Design review of a minibinder against FliW

The target is the flagellar assembly factor FliW from Paenibacillus: MVIETLSWGSLNISNNRVYKFPRGVPGFENETQFALIDGEEGPFYYLQSVKNKMVSFLLVDPFLFYPDYEFDLPDHETEELGIKDEVLIRCIVTVREPWDTSTINLLAPVVLNPKNLIGRQIVLNRANYRTKHGLLDFLINQGFKKDGE

The starting design is a minibinder of 94 residues: DESLEEPGIAVLPPGRGFKRVTLAGVMEGFKERLGLTDEEYEELRSLYRRLRELLSRVDPDKITPEEARELREVIRRIWEVRRRIVRERLAERQ

Structure prediction before any mutation:
């Protein structure tokens, strides 16, 4: 599938990298298909809308930054996503200026079923997490060319 | 399609009206999908233990440059080890 992006222009993306989001994501409910794109420099990913090149989210694997991160998925959530025993978790990062004030949203993980390619951003109701947890600026900027040292 | 396996797929244990998502589930999923050797599993487990140890000692508001370097190195190492294992397993399937 060919998709249009701001960062990479036209990309040819394998269909097994395209997730359906039947509910979209909060604030972008009309965007129902996203490509999961690997970042080139370290543990970053992009969730790129298939239909709207202007809509893309920066994602991280939260367990690389917060190894004690944990939460429960109620049965109605796992059933809606068709999740039986496997799930992929990504969290949205908001990059800010100064970039050391960038945040990770641990309250609302992006929950992906890698077997049926359905995803949803789920707001956790009983977790002690917030939408804006500080990321240590060195962790976001893992392009070693800048830090060299 | 033999693109790289998605690092971080978690295996969810049976729950009582819910399924819990944790790093342990991520590690178990990686072991199950890729058939980790005991050495590979222990390498990753020790890196995550080191990461927790470093995080427990730092003040997130007053991280020193040396602490930042140690944290970045451990995270980078975990990421590289996970990608290396995936690449090796995909090569074996070809």
């Amino acid at each position: 599938m060919v998709i249009e992006t701001l960062s990479w222009g036209s990309l040819n993306i394998s269909n097994n990298r395209v997730y359906k989001f039947p509910r979209g994501v909060p604030g972008f409910e009309n965007e129902t298909q996203f490509a999961l794109i690997d970042g080139e420099e370290g543990p970053f990913y992009y969730l790129q809308s298939v239909k709207n090149k202007m809509v893309s989210f920066l994602l991280v694997d939260p367990f690389l930054f917060y190894p004690d991160y944990e939460f429960d998925l109620p049965d109605h959530e796992t059933e809606e996503l068709g999740i039986k025993d496997e799930v992929l978790i990504r969290c949205i990062v908001t990059v800010r200026e100064p970039w050391d004030t960038s945040t990770i949203n641990l309250l609302a993980p992006v929950v992906l079923n890698p077997k049926n390619l359905i995803g949803r951003q789920i707001v956790l109701n009983r977790a002690n997490y917030r939408t804006k947890h500080g990321l240590l600026d060195f962790l976001i900027n893992q392009g070693f060319k800048k830090d060299g040292e | 399609d033999e693109s790289l396996e998605e690092p971080g797929i978690a295996v969810l244990p049976p729950g009582r009206g819910f399924k819990r998502v944790t790093l342990a589930g991520v590690m178990e999923g990686f072991k199950e999908r890729l058939g980790l050797t005991d050495e590979e599993y222990e390498e990753l487990r020790s890196l995550y233990r080191r990461l927790r140890e470093l995080l427990s000692r730092v003040d997130p508001d007053k991280i020193t440059p040396e602490e930042a370097r140690e944290l970045r190195e451990v995270i980078r190492r975990i990421w590289e080890v996970r990608r290396r294992i995936v690449r090796e397993r995909l090569a074996e399937r070809q």

The site centers on a target strand, where binder K19 and V21 pair with the backbone of target L73 and F71. The binder's N-terminal loop runs along target D85 to R90, and its helices cover target F63, L64, P67, P43 and F138. Salt bridges reach target R17, D61, D68, E70, D72 and R90. All structures and effects on binding described here come from computational prediction, not from laboratory tests. Each round is compared with the working design, meaning the best design so far, and every replacement is in the binder.

Round 1 tries V21→E, at a strand valine whose side chain sits among target F63, F71, L73 and I89. One would expect this variant to bind far more weakly than the working design. No reliable placement on the target emerges, probably because burying a carboxylate among hydrophobic side chains is costly. The valine stays.

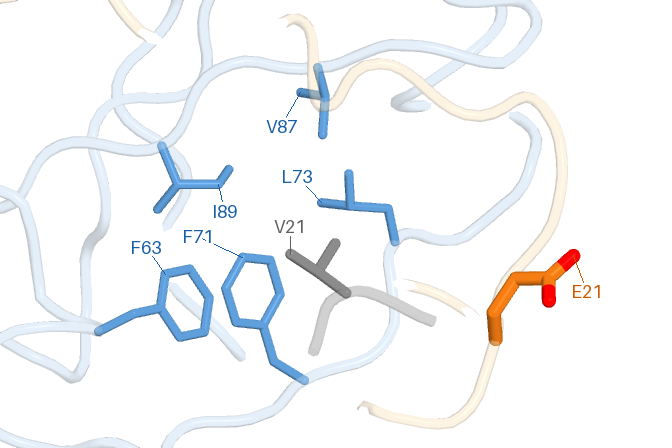
V21→E is overlaid on the earlier pose, with the old side chain gray, the new one orange and target F63, F71, L73 and I89 blue. Here and below, any dashes link polar atoms that lie close in one sampled model; some don't hold up in repeat predictions, and the text doesn't count them.

Round 2 combines P7→D and K19→P. Binder P7 hydrogen-bonds through its backbone to target R90, and binder K19 pairs with target L73. With these replacements, the predicted interaction is severely undermined, and both are dropped. The complex has no dependable pose. Proline lacks the amide hydrogen used in strand pairing, which makes K19→P the likelier cause, though the round does not isolate it.

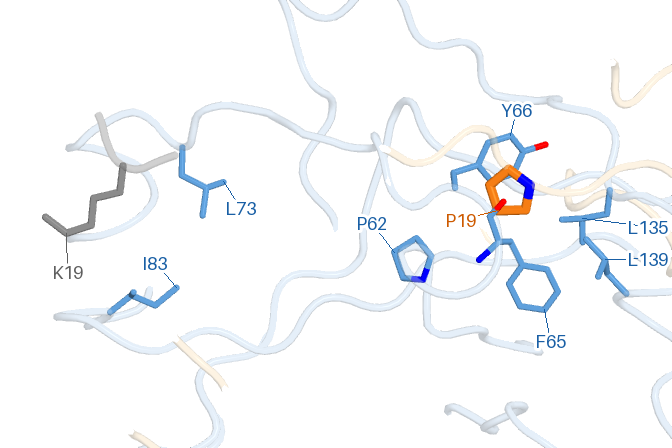
K19→P is overlaid on the earlier pose, with target residues including L73 and I83.

Round 3 makes A68→V and R72→L in the third helix, where both original residues rest against target F138. The variant is predicted to bind about as strongly as the working design. The leucine lies against target L136, while the valine only grazes target L136 and L139. One nonpolar contact seems to substitute for another, and neither replacement is kept.

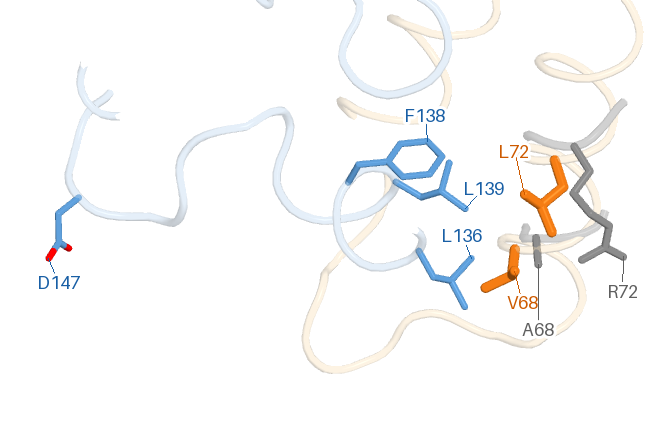
A68→V and R72→L are shown with target L136, F138 and L139.

Round 4 pairs L12→R with L23→A. Binder L12, in the long loop, shares a backbone hydrogen bond with target D85 and touches target V87; binder L23, in the first helix, covers target F63 and P67. Predicted affinity shows a steep decline, and no trustworthy pose remains. Losing either leucine's hydrophobic packing could be responsible, so the blame cannot be divided. Both leucines stay.

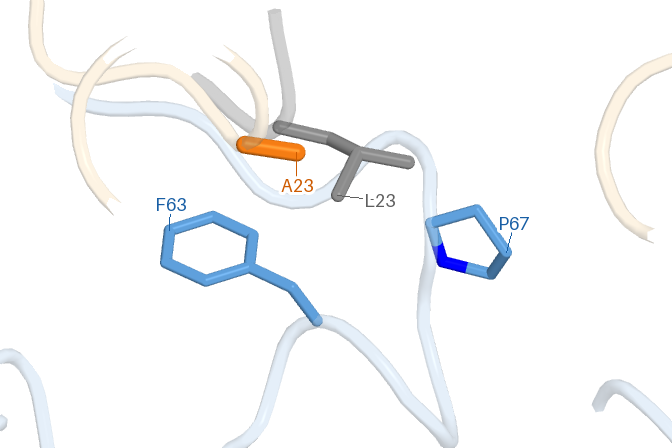
L23→A is shown with target F63 and P67.

Round 5 tries L23→W alone, at the same contact with target F63 and P67. With this replacement, affinity is expected to decrease. The tryptophan still meets both residues, and binder W79 gains a hydrogen bond to the backbone of target G42, so the contacts do not explain the loss. The bulky ring may simply fit less well, and it is not adopted.

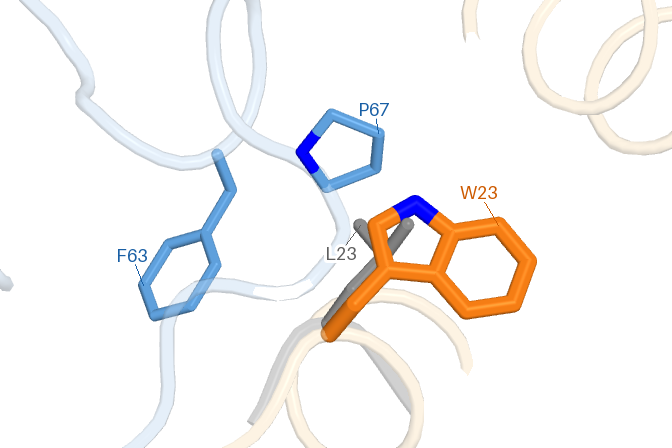
L23→W is shown with target F63 and P67.

Round 6 makes V21→L in the cluster of target F63, F71, L73 and I89. Modelled binding goes down sharply, leaving no credible bound arrangement. Hydrophobicity alone is apparently not enough: leucine branches farther from the backbone than valine, which changes its shape and suits a strand less well. The working design is unchanged.

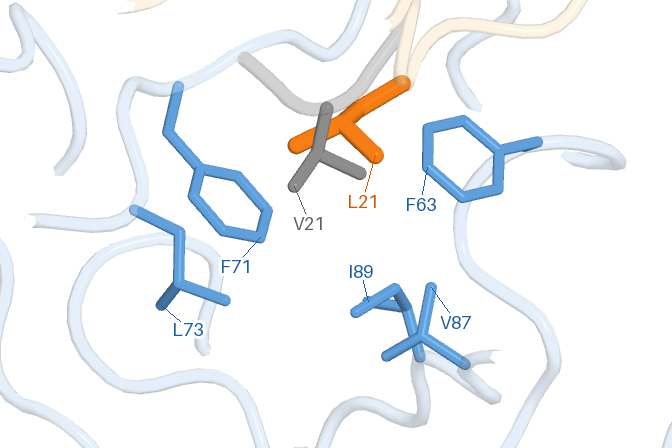
V21→L is shown with target F63, F71, L73 and I89.

Round 7 tests G17→A just before the binder's strand, where the glycine makes a backbone hydrogen bond with target D75. One would expect much weaker binding from this variant. Its position on the target is uncertain. Glycine may allow a turn or a close approach that even a methyl group obstructs, and it is retained.

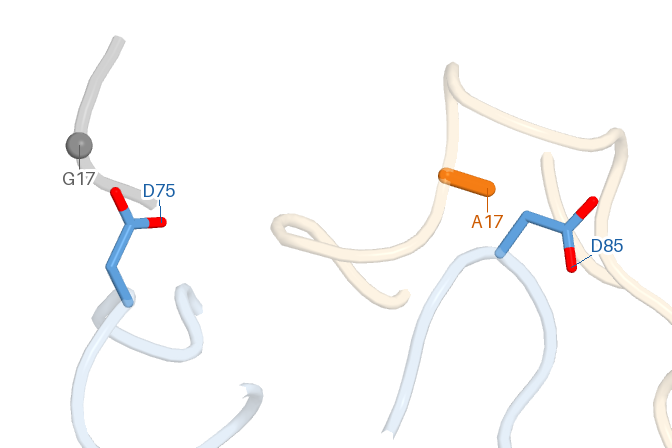
G17→A is overlaid on the earlier pose, with target D75 and D85.

Round 8 introduces V26→E in the first helix, where the valine leans on target F63. Owing to this replacement, the computed interaction is badly undermined, with no settled pose. As in round 1, a charge is probably unwelcome against this hydrophobic surface. The replacement is discarded.

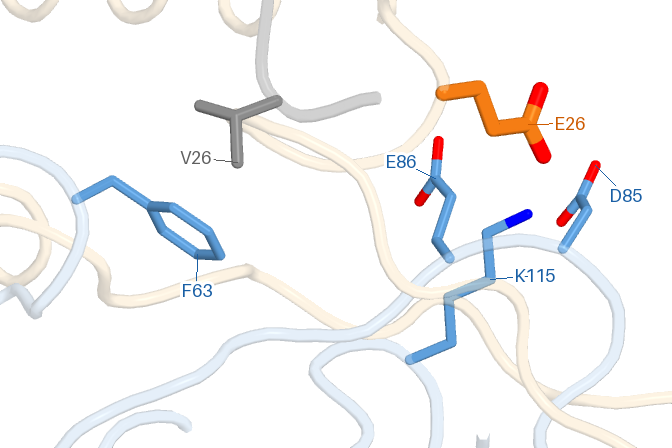
V26→E is overlaid on the earlier pose, with target F63, D85, E86 and K115.

Round 9 combines R33→T and I75→L. Binder R33, in the first helix, only brushes target E86, and binder I75, in the third, has marginal contact with target L64 and L139. The variant is predicted to bind far less strongly and cannot be placed reliably. Such faint contacts do not explain so large a loss; either change might disturb the binder's own helices. Neither is kept.

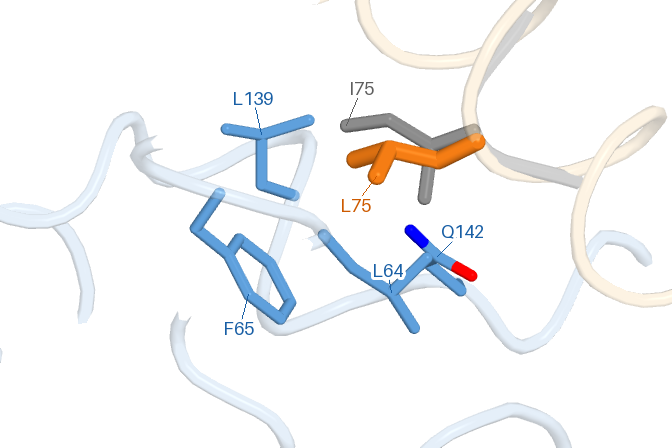
I75→L is overlaid on the earlier pose, with target L64, F65, L139 and Q142.

Round 10 puts K19→W and V21→F into the strand, at the residues paired with target L73 and F71. The predicted affinity marks a large decline from the working design, and no convincing complex forms. Given round 6, phenylalanine plausibly overfills the valine's pocket, although the tryptophan may contribute. Both are set aside.

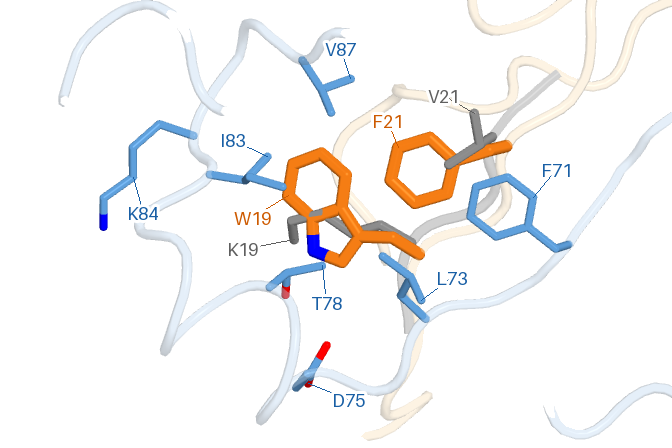
K19→W and V21→F are shown with target F71, L73, T78 and I83.

Round 11 tries L51→N in the second helix, where the leucine touches target P67. With this change, affinity is expected to increase greatly. The asparagine hydrogen-bonds to the backbone of target L64, and the pose shifts. Binder R33, Y48 and L55 now meet target P114, L64 and F65, respectively. Binder E6 loses its contacts with target R17 and L88 but also leaves the like charge of target D38. A directional hydrogen bond may seat the helices better than the nonpolar contact does. This variant becomes the working design.

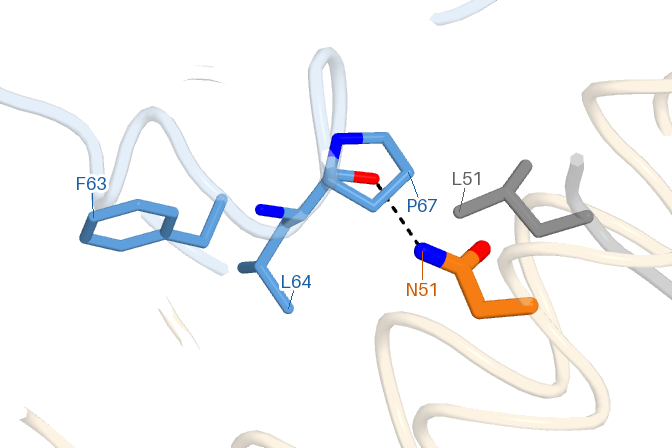
L51→N is shown with target F63, L64 and P67.

Round 12 makes W79→M in the third helix. In the current pose, the tryptophan lies across target G39, E41, G42, P43 and Y45 and hydrogen-bonds to the G42 backbone. Predicted binding goes up. Methionine keeps contact with target P43, while binder I75 reaches target L139, binder R82 forms a salt bridge with target D61, and binder R83 takes over the bond to target G42. The slimmer, flexible side chain probably lets its neighbors settle closer. It is carried forward.

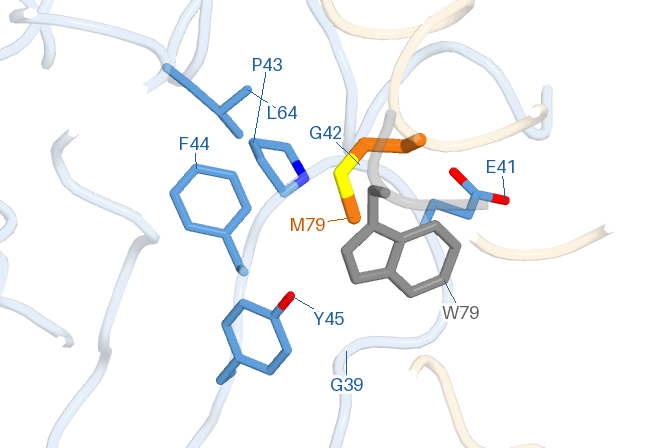
W79→M is shown with target G42, P43, Y45 and L64.

Round 13 pairs K19→E with R72→H. Binder K19 now touches target T78 besides pairing with target L73, and binder R72 rests on target F138 and F144. One would expect the variant to bind about as tightly as the working design. Glutamate preserves the lysine's contacts, and histidine meets target G143 and F144. Binder I75 loses target L139, and binder R20 nears the like charge of target R126. Position 19 seems to work mainly through its backbone. Neither change is adopted.

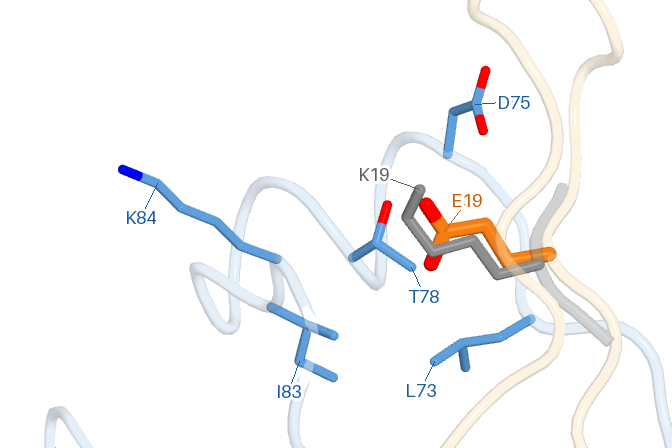
K19→E is shown with target L73, T78 and K84.

Round 14 tests V21→I, where the valine pairs with target F71 and nestles against target F71, L73 and I89. The modelled interaction is essentially undisturbed. Isoleucine holds the same contacts, and binder K19 picks up target I83. Unlike glutamate, leucine and phenylalanine, isoleucine shares valine's beta branching, which may explain the tolerance, though those were tried on an earlier design. Valine remains.

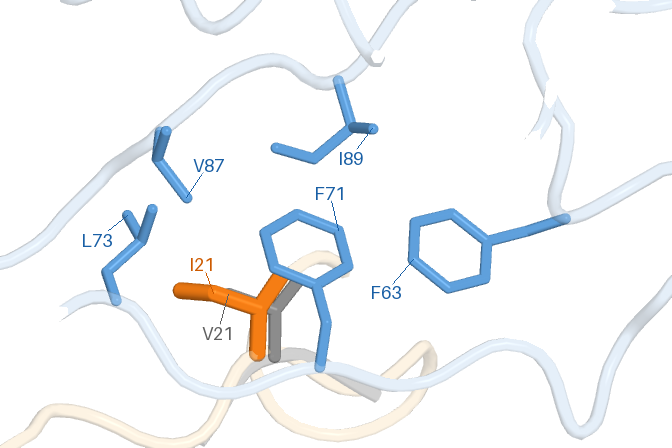
V21→I is shown with target F71, L73 and I89.

Round 15 makes E5→S in the N-terminal loop, where the glutamate has no lasting contact with the target. The variant is computed to bind about as strongly as the working design. Serine finds no steady partner either, which probably accounts for the indifference, and it is not kept.

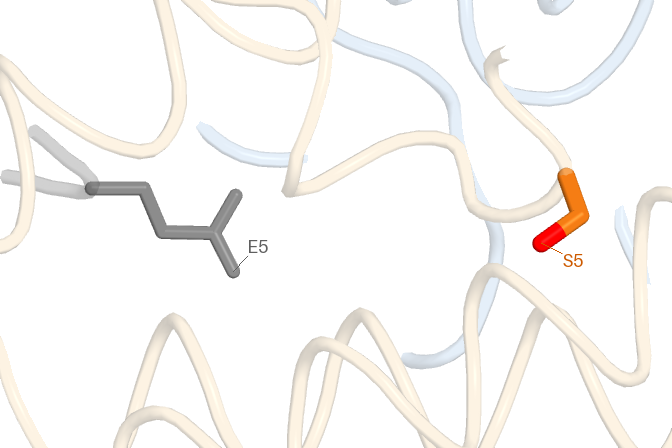
E5→S is shown with the old binder overlaid on the new pose and no target residue near enough to draw.

Round 16 combines P7→D and K19→R. Binder P7 now lacks any steady target contact, while binder K19 pairs with target L73 and touches target T78. Predicted affinity shows an improvement, and both replacements enter the working design. The aspartate lies against target Y45 and hydrogen-bonds to it, and its backbone bonds to target R90, despite the nearby negative charge of target D38. The arginine keeps the strand pairing and reaches the backbone of target K84. Binder E2, S3 and E5 gain contacts with target N16, P114 and S14, respectively, while binder I75 loses target L139. Better anchoring of the loop or the strand could explain the gain, so neither replacement gets sole credit.

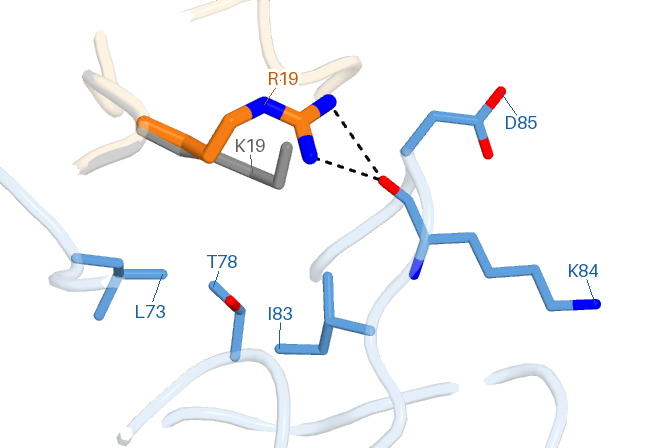
K19→R is shown with target L73, T78 and K84.

Round 17 tries E6→D, at a loop glutamate that forms a salt bridge with target R17, hydrogen-bonds to target Y19 and touches target L88. With this replacement, affinity is expected to stay about level. Aspartate retains target R17 and L88, which may be the contacts that matter, but not Y19. Elsewhere, binder R72 gains target L139, while binder E5, I75 and R82 lose contacts with target S14, F138 and Y45, respectively. Glutamate stays.

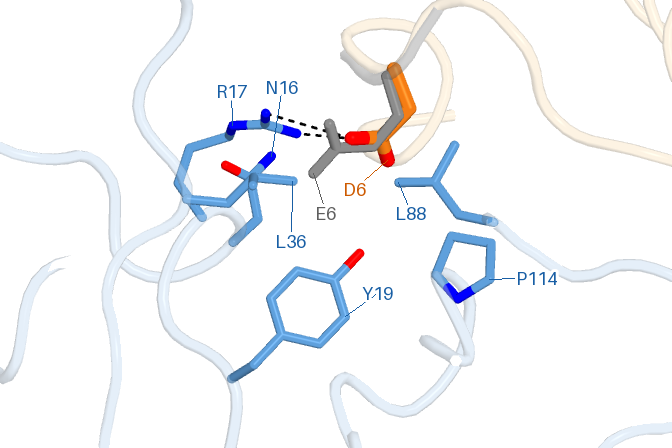
E6→D is shown with target R17, Y19 and L88.

Round 18 makes R20→A in the strand, where the arginine forms a salt bridge with target D72 and sits near the positive charge of target R126. Computed binding goes down steeply. Alanine only skims target F71 and D72, and binder E5 and E6 lose their hydrogen bonds to target S14 and Y19. The salt bridge appears to outweigh the neighboring repulsion, and arginine is retained.

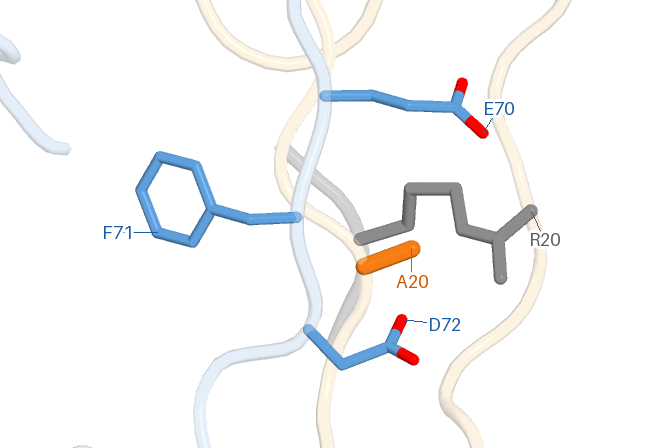
R20→A is shown with target E70, F71 and D72.

The best design overall is that of round 16, carrying P7→D, K19→R, L51→N and W79→M. It is predicted to bind far better than the starting design, with a confidently modelled interface.

Its sequence is: DESLEEDGIAVLPPGRGFRRVTLAGVMEGFKERLGLTDEEYEELRSLYRRNRELLSRVDPDKITPEEARELREVIRRIMEVRRRIVRERLAERQ

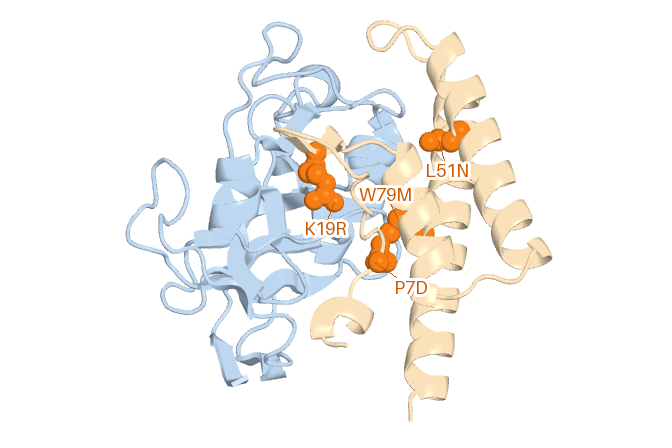
The final complex shows the target in pale blue and the binder in pale orange, with side chains that differ from the start as orange spheres.

The predictions favor a binder that pairs a strand with target F71 to L73. That stretch does best with glycine at binder position 17, arginine at 20 facing target D72, and valine or isoleucine at 21. Binder position 19 accepts either charge while its backbone pairing survives, and arginine there belongs to the best design. Around target F63 and P67, the preference is for moderate hydrophobic side chains such as binder L23 and V26.

Farther out, the predictions favor asparagine at binder position 51, bonding to the backbone of target L64, and methionine over tryptophan at 79, beside target P43. The binder's loop accepts either acidic residue at 6, opposite target R17, while aspartate at 7 is supported only together with arginine at 19. They disfavor glutamate at binder 21 or 26, leucine at 21, tryptophan at 23, and alanine at 17 or 20. Proline in the strand, aromatics at 19 and 21, and the replacements L12→R, L23→A, R33→T and I75→L also look best avoided, although that evidence comes only from paired changes.